The target is the manganese transport regulator from Eubacteriales.

Target sequence: MKLRRTAEDYLKTIYLLSQKAEVHGTYIAEALGVSKPTVSISLKALEQEGYLMRDENRAFCLTEAGLKIAKATYERHQTFQTLLEELGVDGKTAAADASLMEHAVSPESYEDSPLRGWQKERR

Starting nanobody, numbered sequentially along its chain: DVQLVESGGGVVQPGGSLRLSCVASGYTVSSAINGWYRQAPGKEREKVAHILVIGTAYYADSAKGRFTISRDESKNTVYLQMNSLRPEDTAAYYCRALLSSTRAVYWGQGTLVTVSS

This is the structural model for those sequences.
Amino acid sequence: MKLRRTAEDYLKTIYLLSQKAEVHGTYIAEALGVSKPTVSISLKALEQEGYLMRDENRAFCLTEAGLKIAKATYERHQTFQTLLEELGVDGKTAAADASLMEHAVSPESYEDSPLRGWQKERR
Amino acid sequence: DVQLVESGGGVVQPGGSLRLSCVASGYTVSSAINGWYRQAPGKEREKVAHILVIGTAYYADSAKGRFTISRDESKNTVYLQMNSLRPEDTAAYYCRALLSSTRAVYWGQGTLVTVSS
Repeated sequence: MKLRRTAEDYLKTIYLLSQKAEVHGTYIAEALGVSKPTVSISLKALEQEGYLMRDENRAFCLTEAGLKIAKATYERHQTFQTLLEELGVDGKTAAADASLMEHAVSPESYEDSPLRGWQKERR
Repeated sequence: DVQLVESGGGVVQPGGSLRLSCVASGYTVSSAINGWYRQAPGKEREKVAHILVIGTAYYADSAKGRFTISRDESKNTVYLQMNSLRPEDTAAYYCRALLSSTRAVYWGQGTLVTVSS
């Protein structure tokens, strides 16, 4: 549970940050509100497990395996946030709760649920 | 076996455009970090652009606004669209792949671009 949540948080965060700029450890630490030493340990573990790699500028980049997890986690977040907002939950509370729910619901449970991909059809 | 074959180089006037192609075999272009590098005579090789597995592209300052890296999974090809070419862009251009699965690096043979006034 704890390791899976941490890995999903890091990979989703790197996915989102990579769309904006090159990703280095300090950028990740700032985005997650976690100390640089803690970030360094987690990133090394994710790299060793094959979810991350470095480019020639030493920036962190998702591998194909890491991207798969990051996208799946992000989709769960967007689905839960949209669901809560449709039920009348304010945006700040919905985002905070969705951030917890995205890890609590297994990928298997989500994929079999009627909510899979639901937010993509909402505008 | 991984192979990268560049094409599309040639002679063009300043302000012209060229599109370089890098046909990949032995891996899927979307599973790697692909890049374009160049080396002018007497100069060190430099990165021009690269595209991440997620599809985000990054550019050297000299290429920003003028060059676009892209890929086409159906043709397993990486492109460099070069617009507003300048004499300073004259170089041999090389395709590079960093495979996410093996972390191995592969280079193409290069294609020559000459921008002459």

Every structure and binding effect described here is a computational prediction, not a measurement.

Problem: Could the binder mutation V53Q boost predicted affinity over the starting design, the first baseline?

Solution: No, predicted affinity falls, and valine stays. In CDR2, V53 lightly brushes target M53, L62, T63, E64 and L67, while the glutamine candidate cannot be placed reliably. A longer, polar side chain may suit this partly hydrophobic patch poorly.

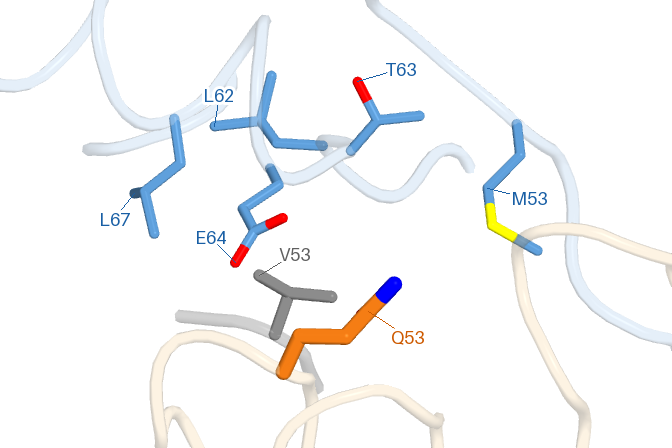
V53Q beside target M53, L62, T63, E64 and L67, with the old side chain gray, the new one orange and target residues blue. Throughout, dashed lines are the polar contacts of just the one model drawn; some don't hold up in repeat predictions, and the text doesn't count them.

Problem: Which way does predicted affinity move with S31T and L98V together?

Solution: Downward, so neither is kept. The binder's S31, in CDR1, grazes target E64, and its L98, in CDR3, rests against target M53. The candidate has no dependable bound structure. The shorter valine might fall short of the methionine, but either mutation could be responsible.

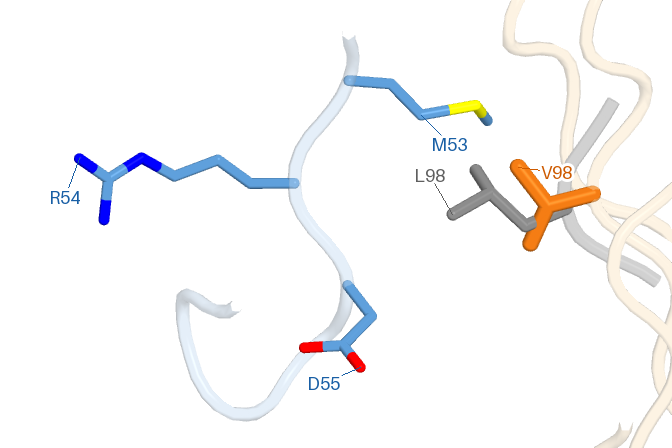
L98V near target M53, R54 and D55.

Problem: How does S100D look for binding?

Solution: Unremarkable, with predicted binding about unchanged, so the baseline keeps serine. Either side chain at this CDR3 position lies against target M53 and T63, suggesting that a compact polar residue fits even when charged. A new contact between binder S31 and target E64 brings no evident benefit.

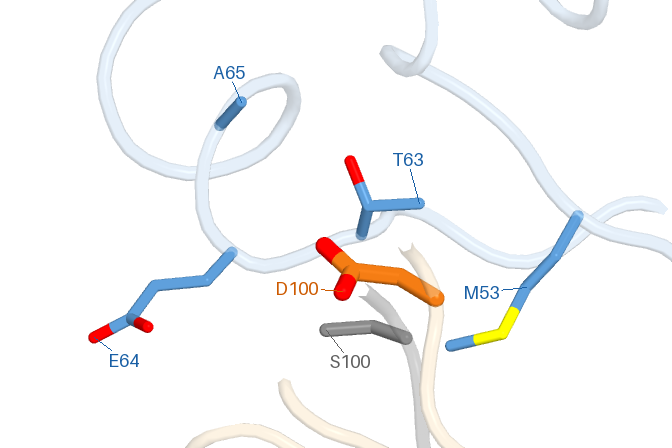
S100D with target M53, T63, E64 and A65.

Problem: How would you rate I33Y as a change to binding?

Solution: Harmful, by prediction, and isoleucine remains. I33 in CDR1 nestles against target M53 and C61, a good chemical match for an aliphatic side chain. With tyrosine the binding arrangement becomes uncertain, perhaps because the ring is too bulky.

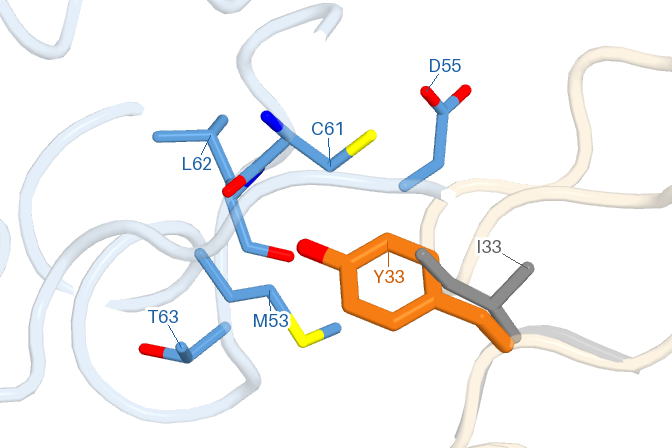
I33Y overlaid on the earlier design's pose, with target M53, D55 and C61.

Problem: True or false: compared with the baseline, V53T changes binding very little.

Solution: False; predicted binding deteriorates, and the mutation is dropped. Valine skims target M53 and the stretch around L62 and L67, whereas threonine yields no trustworthy placement. The two are almost the same shape, so exchanging a methyl for a hydroxyl points to polarity as the likely cost.

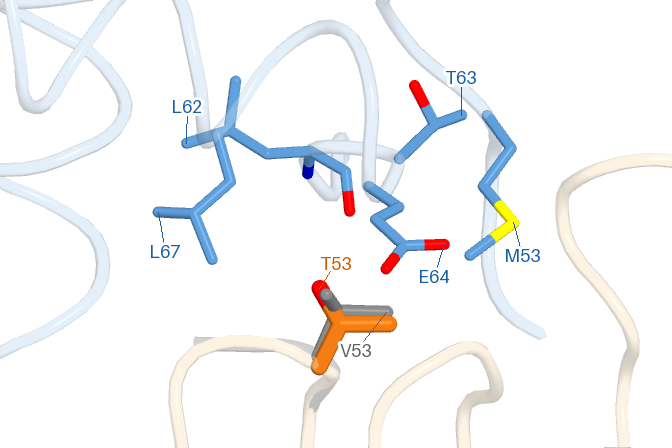
V53T overlaid on the earlier design's pose, among target M53, L62, E64 and L67.

Problem: Is binding to the target enhanced by I54N?

Solution: No, it is predicted to diminish, and the baseline stands. I54 in CDR2 sits among target Y15, S18, Q19, L62 and L67, most of them on helices. The asparagine candidate finds no convincing fit, plausibly because an amide is a poor partner for the aromatic ring and leucines.

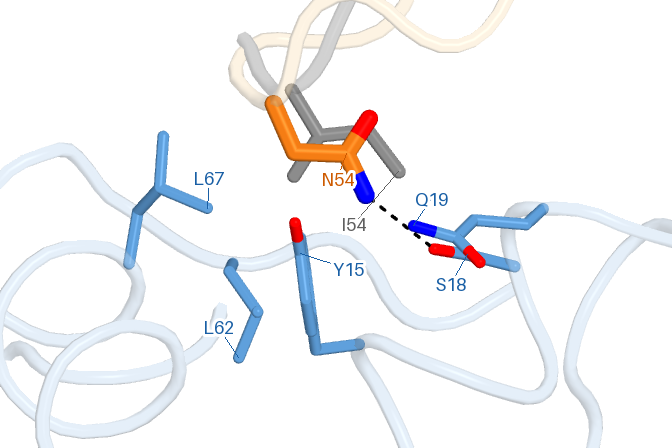
I54N among target Y15, S18, Q19, L62 and L67.

Problem: Could L98Y strengthen the binder's hold on the target?

Solution: No, the modelled hold weakens, so tyrosine is not adopted. Leucine leans on target M53, part of a strand, and the candidate's contacts cannot be assigned with confidence. A rigid aromatic ring may be hard to accommodate beside that strand.

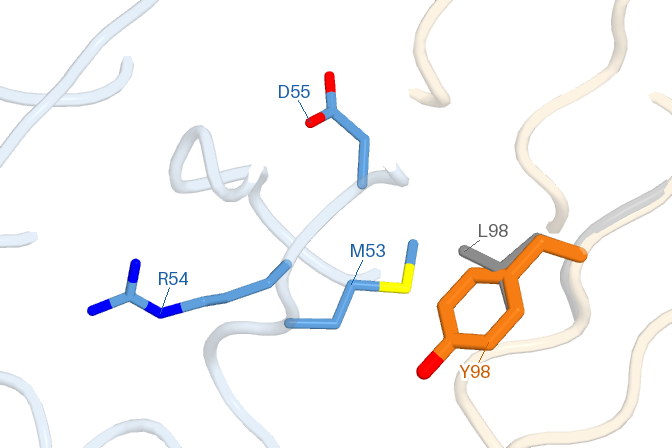
L98Y overlaid on the earlier design's pose, beside target M53, R54 and D55.

Problem: In which direction does computed affinity move with R103Q?

Solution: Upward, and this candidate becomes the baseline. In CDR3, arginine hydrogen-bonds to the backbone of target E47 and L52; glutamine gives up those bonds and settles against target M53. Covering the methionine with a shorter, neutral side chain may be worth more than bonds that pin down a flexible arginine.

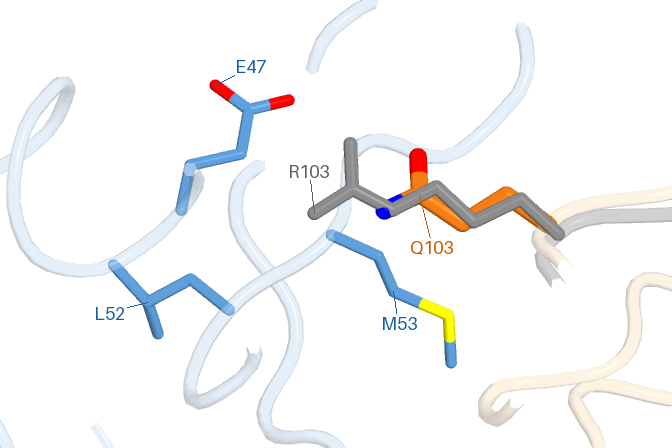
R103Q with target E47, L52 and M53.

Problem: How does the pair T56L and Y58H look for binding?

Solution: Very poor; predicted binding deteriorates sharply, and both are discarded. In CDR2, T56 touches target Q19, while binder Y58 lies against target A21 and E22 and hydrogen-bonds to the backbone of S18 and A21. No reliable complex emerges for the candidate. The fit where the target helix meets a loop may be disturbed, though the two effects cannot be separated.

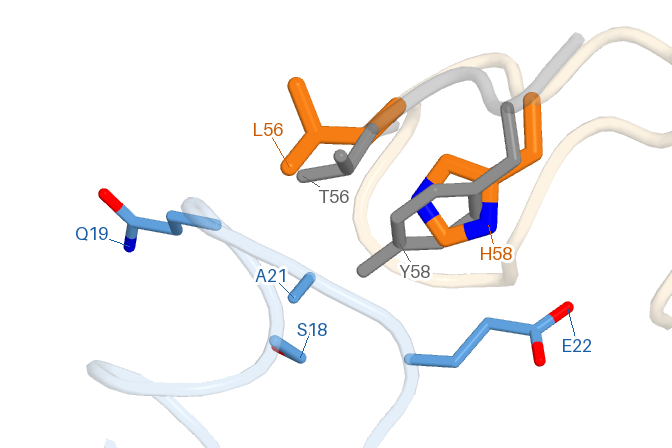
T56L and Y58H near target S18, Q19, A21 and E22.

Problem: How does S100L rate as a modification?

Solution: Strongly harmful to predicted binding, so serine stays. Serine fits against target M53 and T63, but leucine leaves the binder's placement unresolved. Since aspartate is tolerated here, hydrophobic bulk is a likelier problem than loss of the hydroxyl.

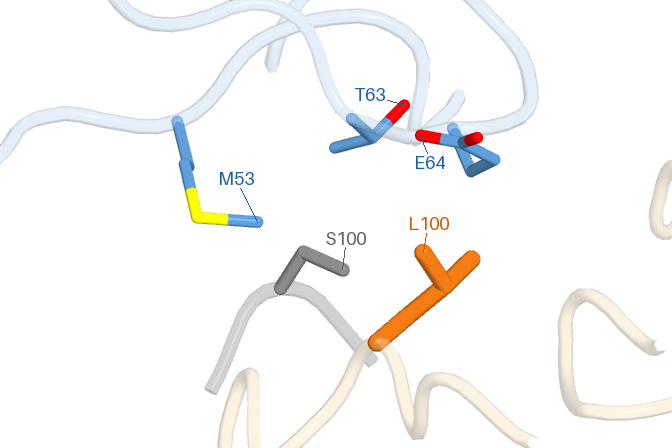
S100L beside target M53, T63 and E64.

Problem: True or false: V53F with S100G leaves binding close to the baseline.

Solution: False; computed binding is far weaker, and neither carries forward. In the baseline, V53 meets target E64, and binder S100 meets target M53 and T63. The candidate gives no credible docking. Phenylalanine may crowd its site and glycine may loosen CDR3, but neither is tested alone.

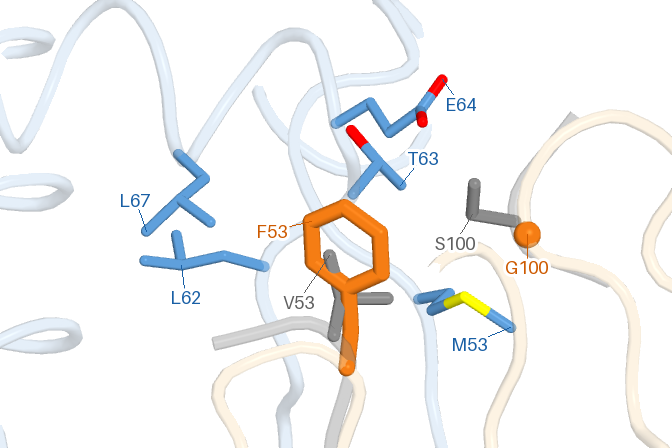
V53F and S100G with target M53, L62, T63, E64 and L67.

Problem: Does L52N enhance binding?

Solution: No, predicted binding is greatly diminished, and leucine is retained. The binder's L52, in CDR2, only grazes target S18 and C61, yet with asparagine the bound position is in doubt. Such faint contacts do not explain so large a loss; the leucine may help shape its own loop.

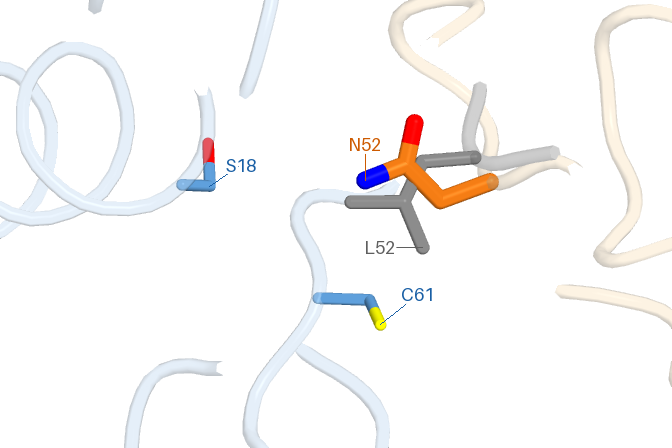
L52N near target S18 and C61.

Problem: Could L98Q boost affinity for the target?

Solution: Yes, predicted affinity rises, and L98Q joins R103Q in the baseline. Leucine's contact with target M53 gives way to a hydrogen bond to the backbone of target R54. A flexible amide can apparently reach a polar group on this strand, which valine cannot bond to and tyrosine may be badly shaped to meet.

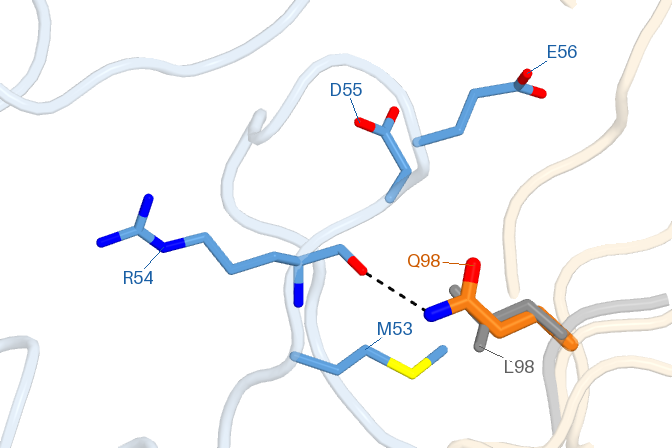
L98Q alongside target M53, R54, D55 and E56.

Problem: Where does modelled affinity go with S31G and Y58F?

Solution: Upward, and both enter the baseline. Binder position 31 still just brushes target E64. Phenylalanine loses tyrosine's hydrogen bonds to the backbone of target S18 and A21, and rests on A21 and E22. Nearby, binder T56 trades contact with target Q19 for a bond to the S18 backbone, binder I54 exchanges target L62 for Y15, and binder V53 gains contact with target E64. CDR2 seems to reseat itself, although this pair alone cannot assign the credit.

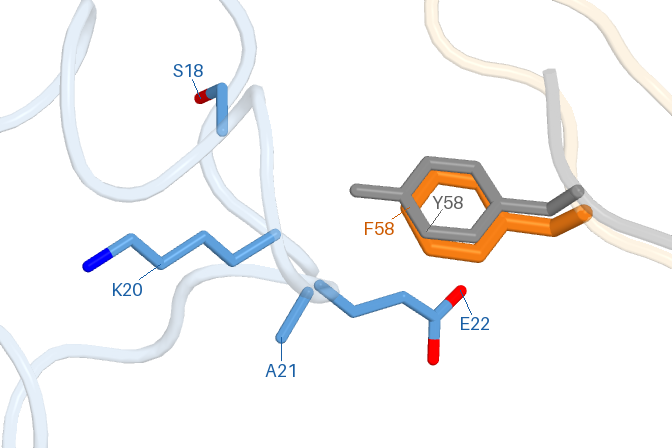
Y58F with target S18, K20, A21 and E22.

Problem: What is the outlook for binding with V53I?

Solution: Unremarkable; predicted binding stays about level, and valine remains. Isoleucine keeps the contact with target E64 and adds T63. Binder T56 also gains packing against target S18 and Q19, and binder Q98 against target M53. A slightly larger aliphatic residue appears to fit, but more contacts need not mean a better design.

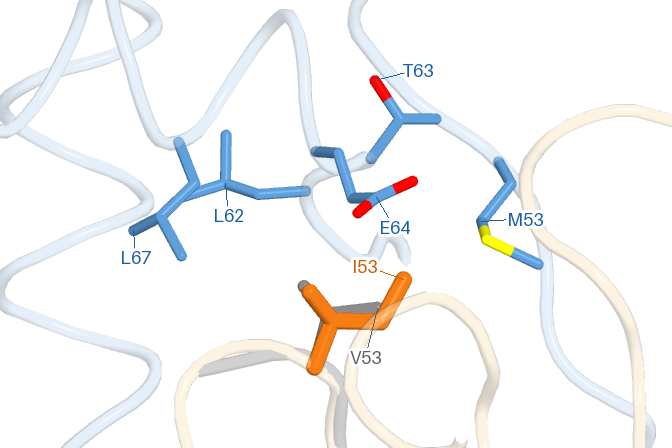
V53I among target M53, L62, T63, E64 and L67.

Problem: How would you rate T56Q combined with F58I?

Solution: Very harmful to predicted binding, so the baseline holds. Glutamine touches target Q19 but lacks threonine's bond to the target S18 backbone. Isoleucine scarcely reaches target E22, where the ring covers both A21 and E22. Either loss could matter, and new contacts from binder I54 and Q98 to target L62 and M53, respectively, do not compensate.

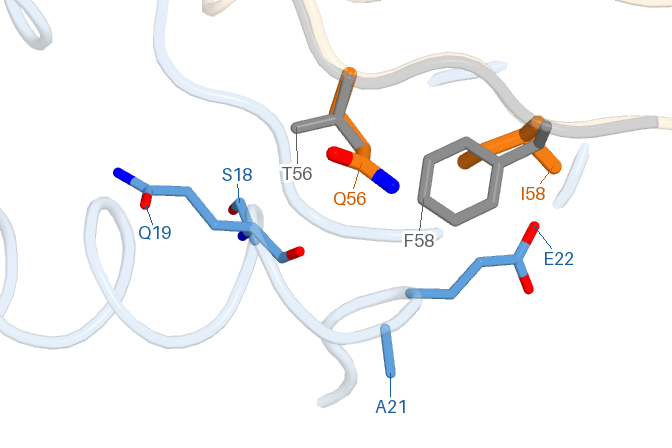
T56Q and F58I beside target S18, Q19, A21 and E22.

Problem: True or false: against the baseline, F58Y makes little difference to binding.

Solution: False; predicted binding declines, and phenylalanine stays. Tyrosine regains its bonds to the backbone of target S18 and A21 but no longer covers E22. Binder T56 loses its own bond to target S18 and returns to Q19, while binder I54 again meets target L62. Because binder G31 is unchanged, this isolates a benefit from phenylalanine. The hydroxyl may compete with the threonine for the same stretch of backbone.

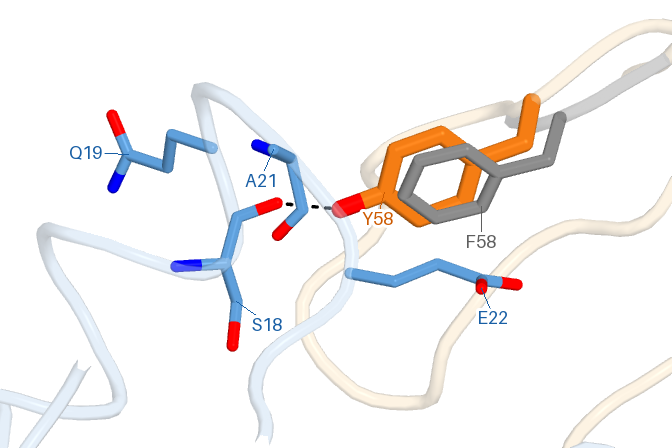
F58Y with target S18, Q19, A21 and E22.

Problem: Is binding enhanced in the L52T candidate?

Solution: No, computed binding is diminished, and leucine is kept. Leucine lightly touches target S18 and C61, and threonine only C61, although binder I54 gains contact with target Q19 and L62, and binder Q98 with target M53. Taken with L52N, this suggests that the position needs nonpolar bulk, perhaps to support CDR2.

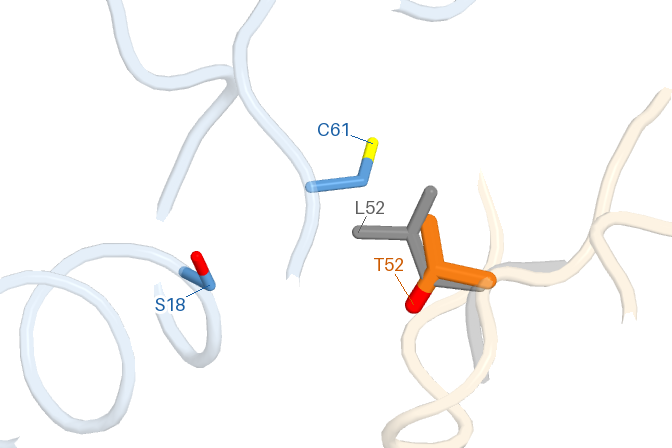
L52T near target S18 and C61.

The best design carries S31G, Y58F, L98Q and R103Q. It is predicted to bind far better than the starting nanobody, and its interface is modelled with confidence.

Final sequence: DVQLVESGGGVVQPGGSLRLSCVASGYTVSGAINGWYRQAPGKEREKVAHILVIGTAFYADSAKGRFTISRDESKNTVYLQMNSLRPEDTAAYYCRAQLSSTQAVYWGQGTLVTVSS

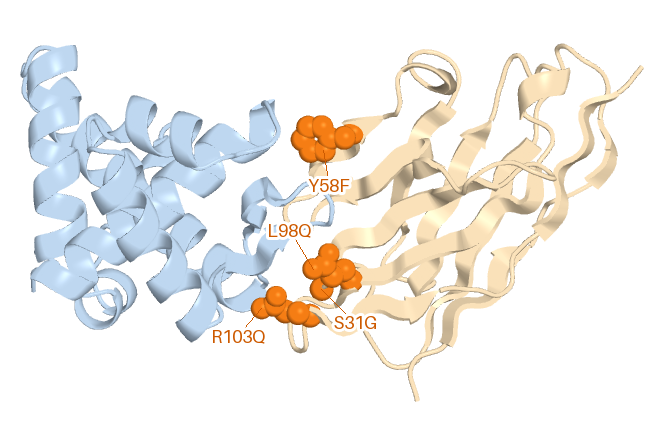
The whole final complex, with the target pale blue, the binder pale orange and side chains that differ from the start as orange spheres.

Against this target, the predictions favor a largely nonpolar CDR2. That means isoleucine at binder position 54 against target Y15 and S18, valine or isoleucine at 53 beside target E64, and leucine at 52 despite its faint contacts. They prefer phenylalanine at 58 over target A21 and E22, with binder T56 bonding to the backbone of target S18.

Around target M53, they favor isoleucine at binder position 33, serine or aspartate at 100, and glutamine at both 103 and 98, the latter bonding to the backbone of target R54. Target E56 takes a salt bridge from binder R96, a hydrogen bond from binder Y37 and packing from binder K47, though no candidate tests these. Glycine at 31 is compatible, with no separate benefit shown.

The predictions argue against polar residues at binder positions 52, 53 and 54, tyrosine at 33, 58 or 98, and leucine at 100. Both joint replacements of 56 and 58 fare very badly, so the threonine and the aromatic ring are best kept together.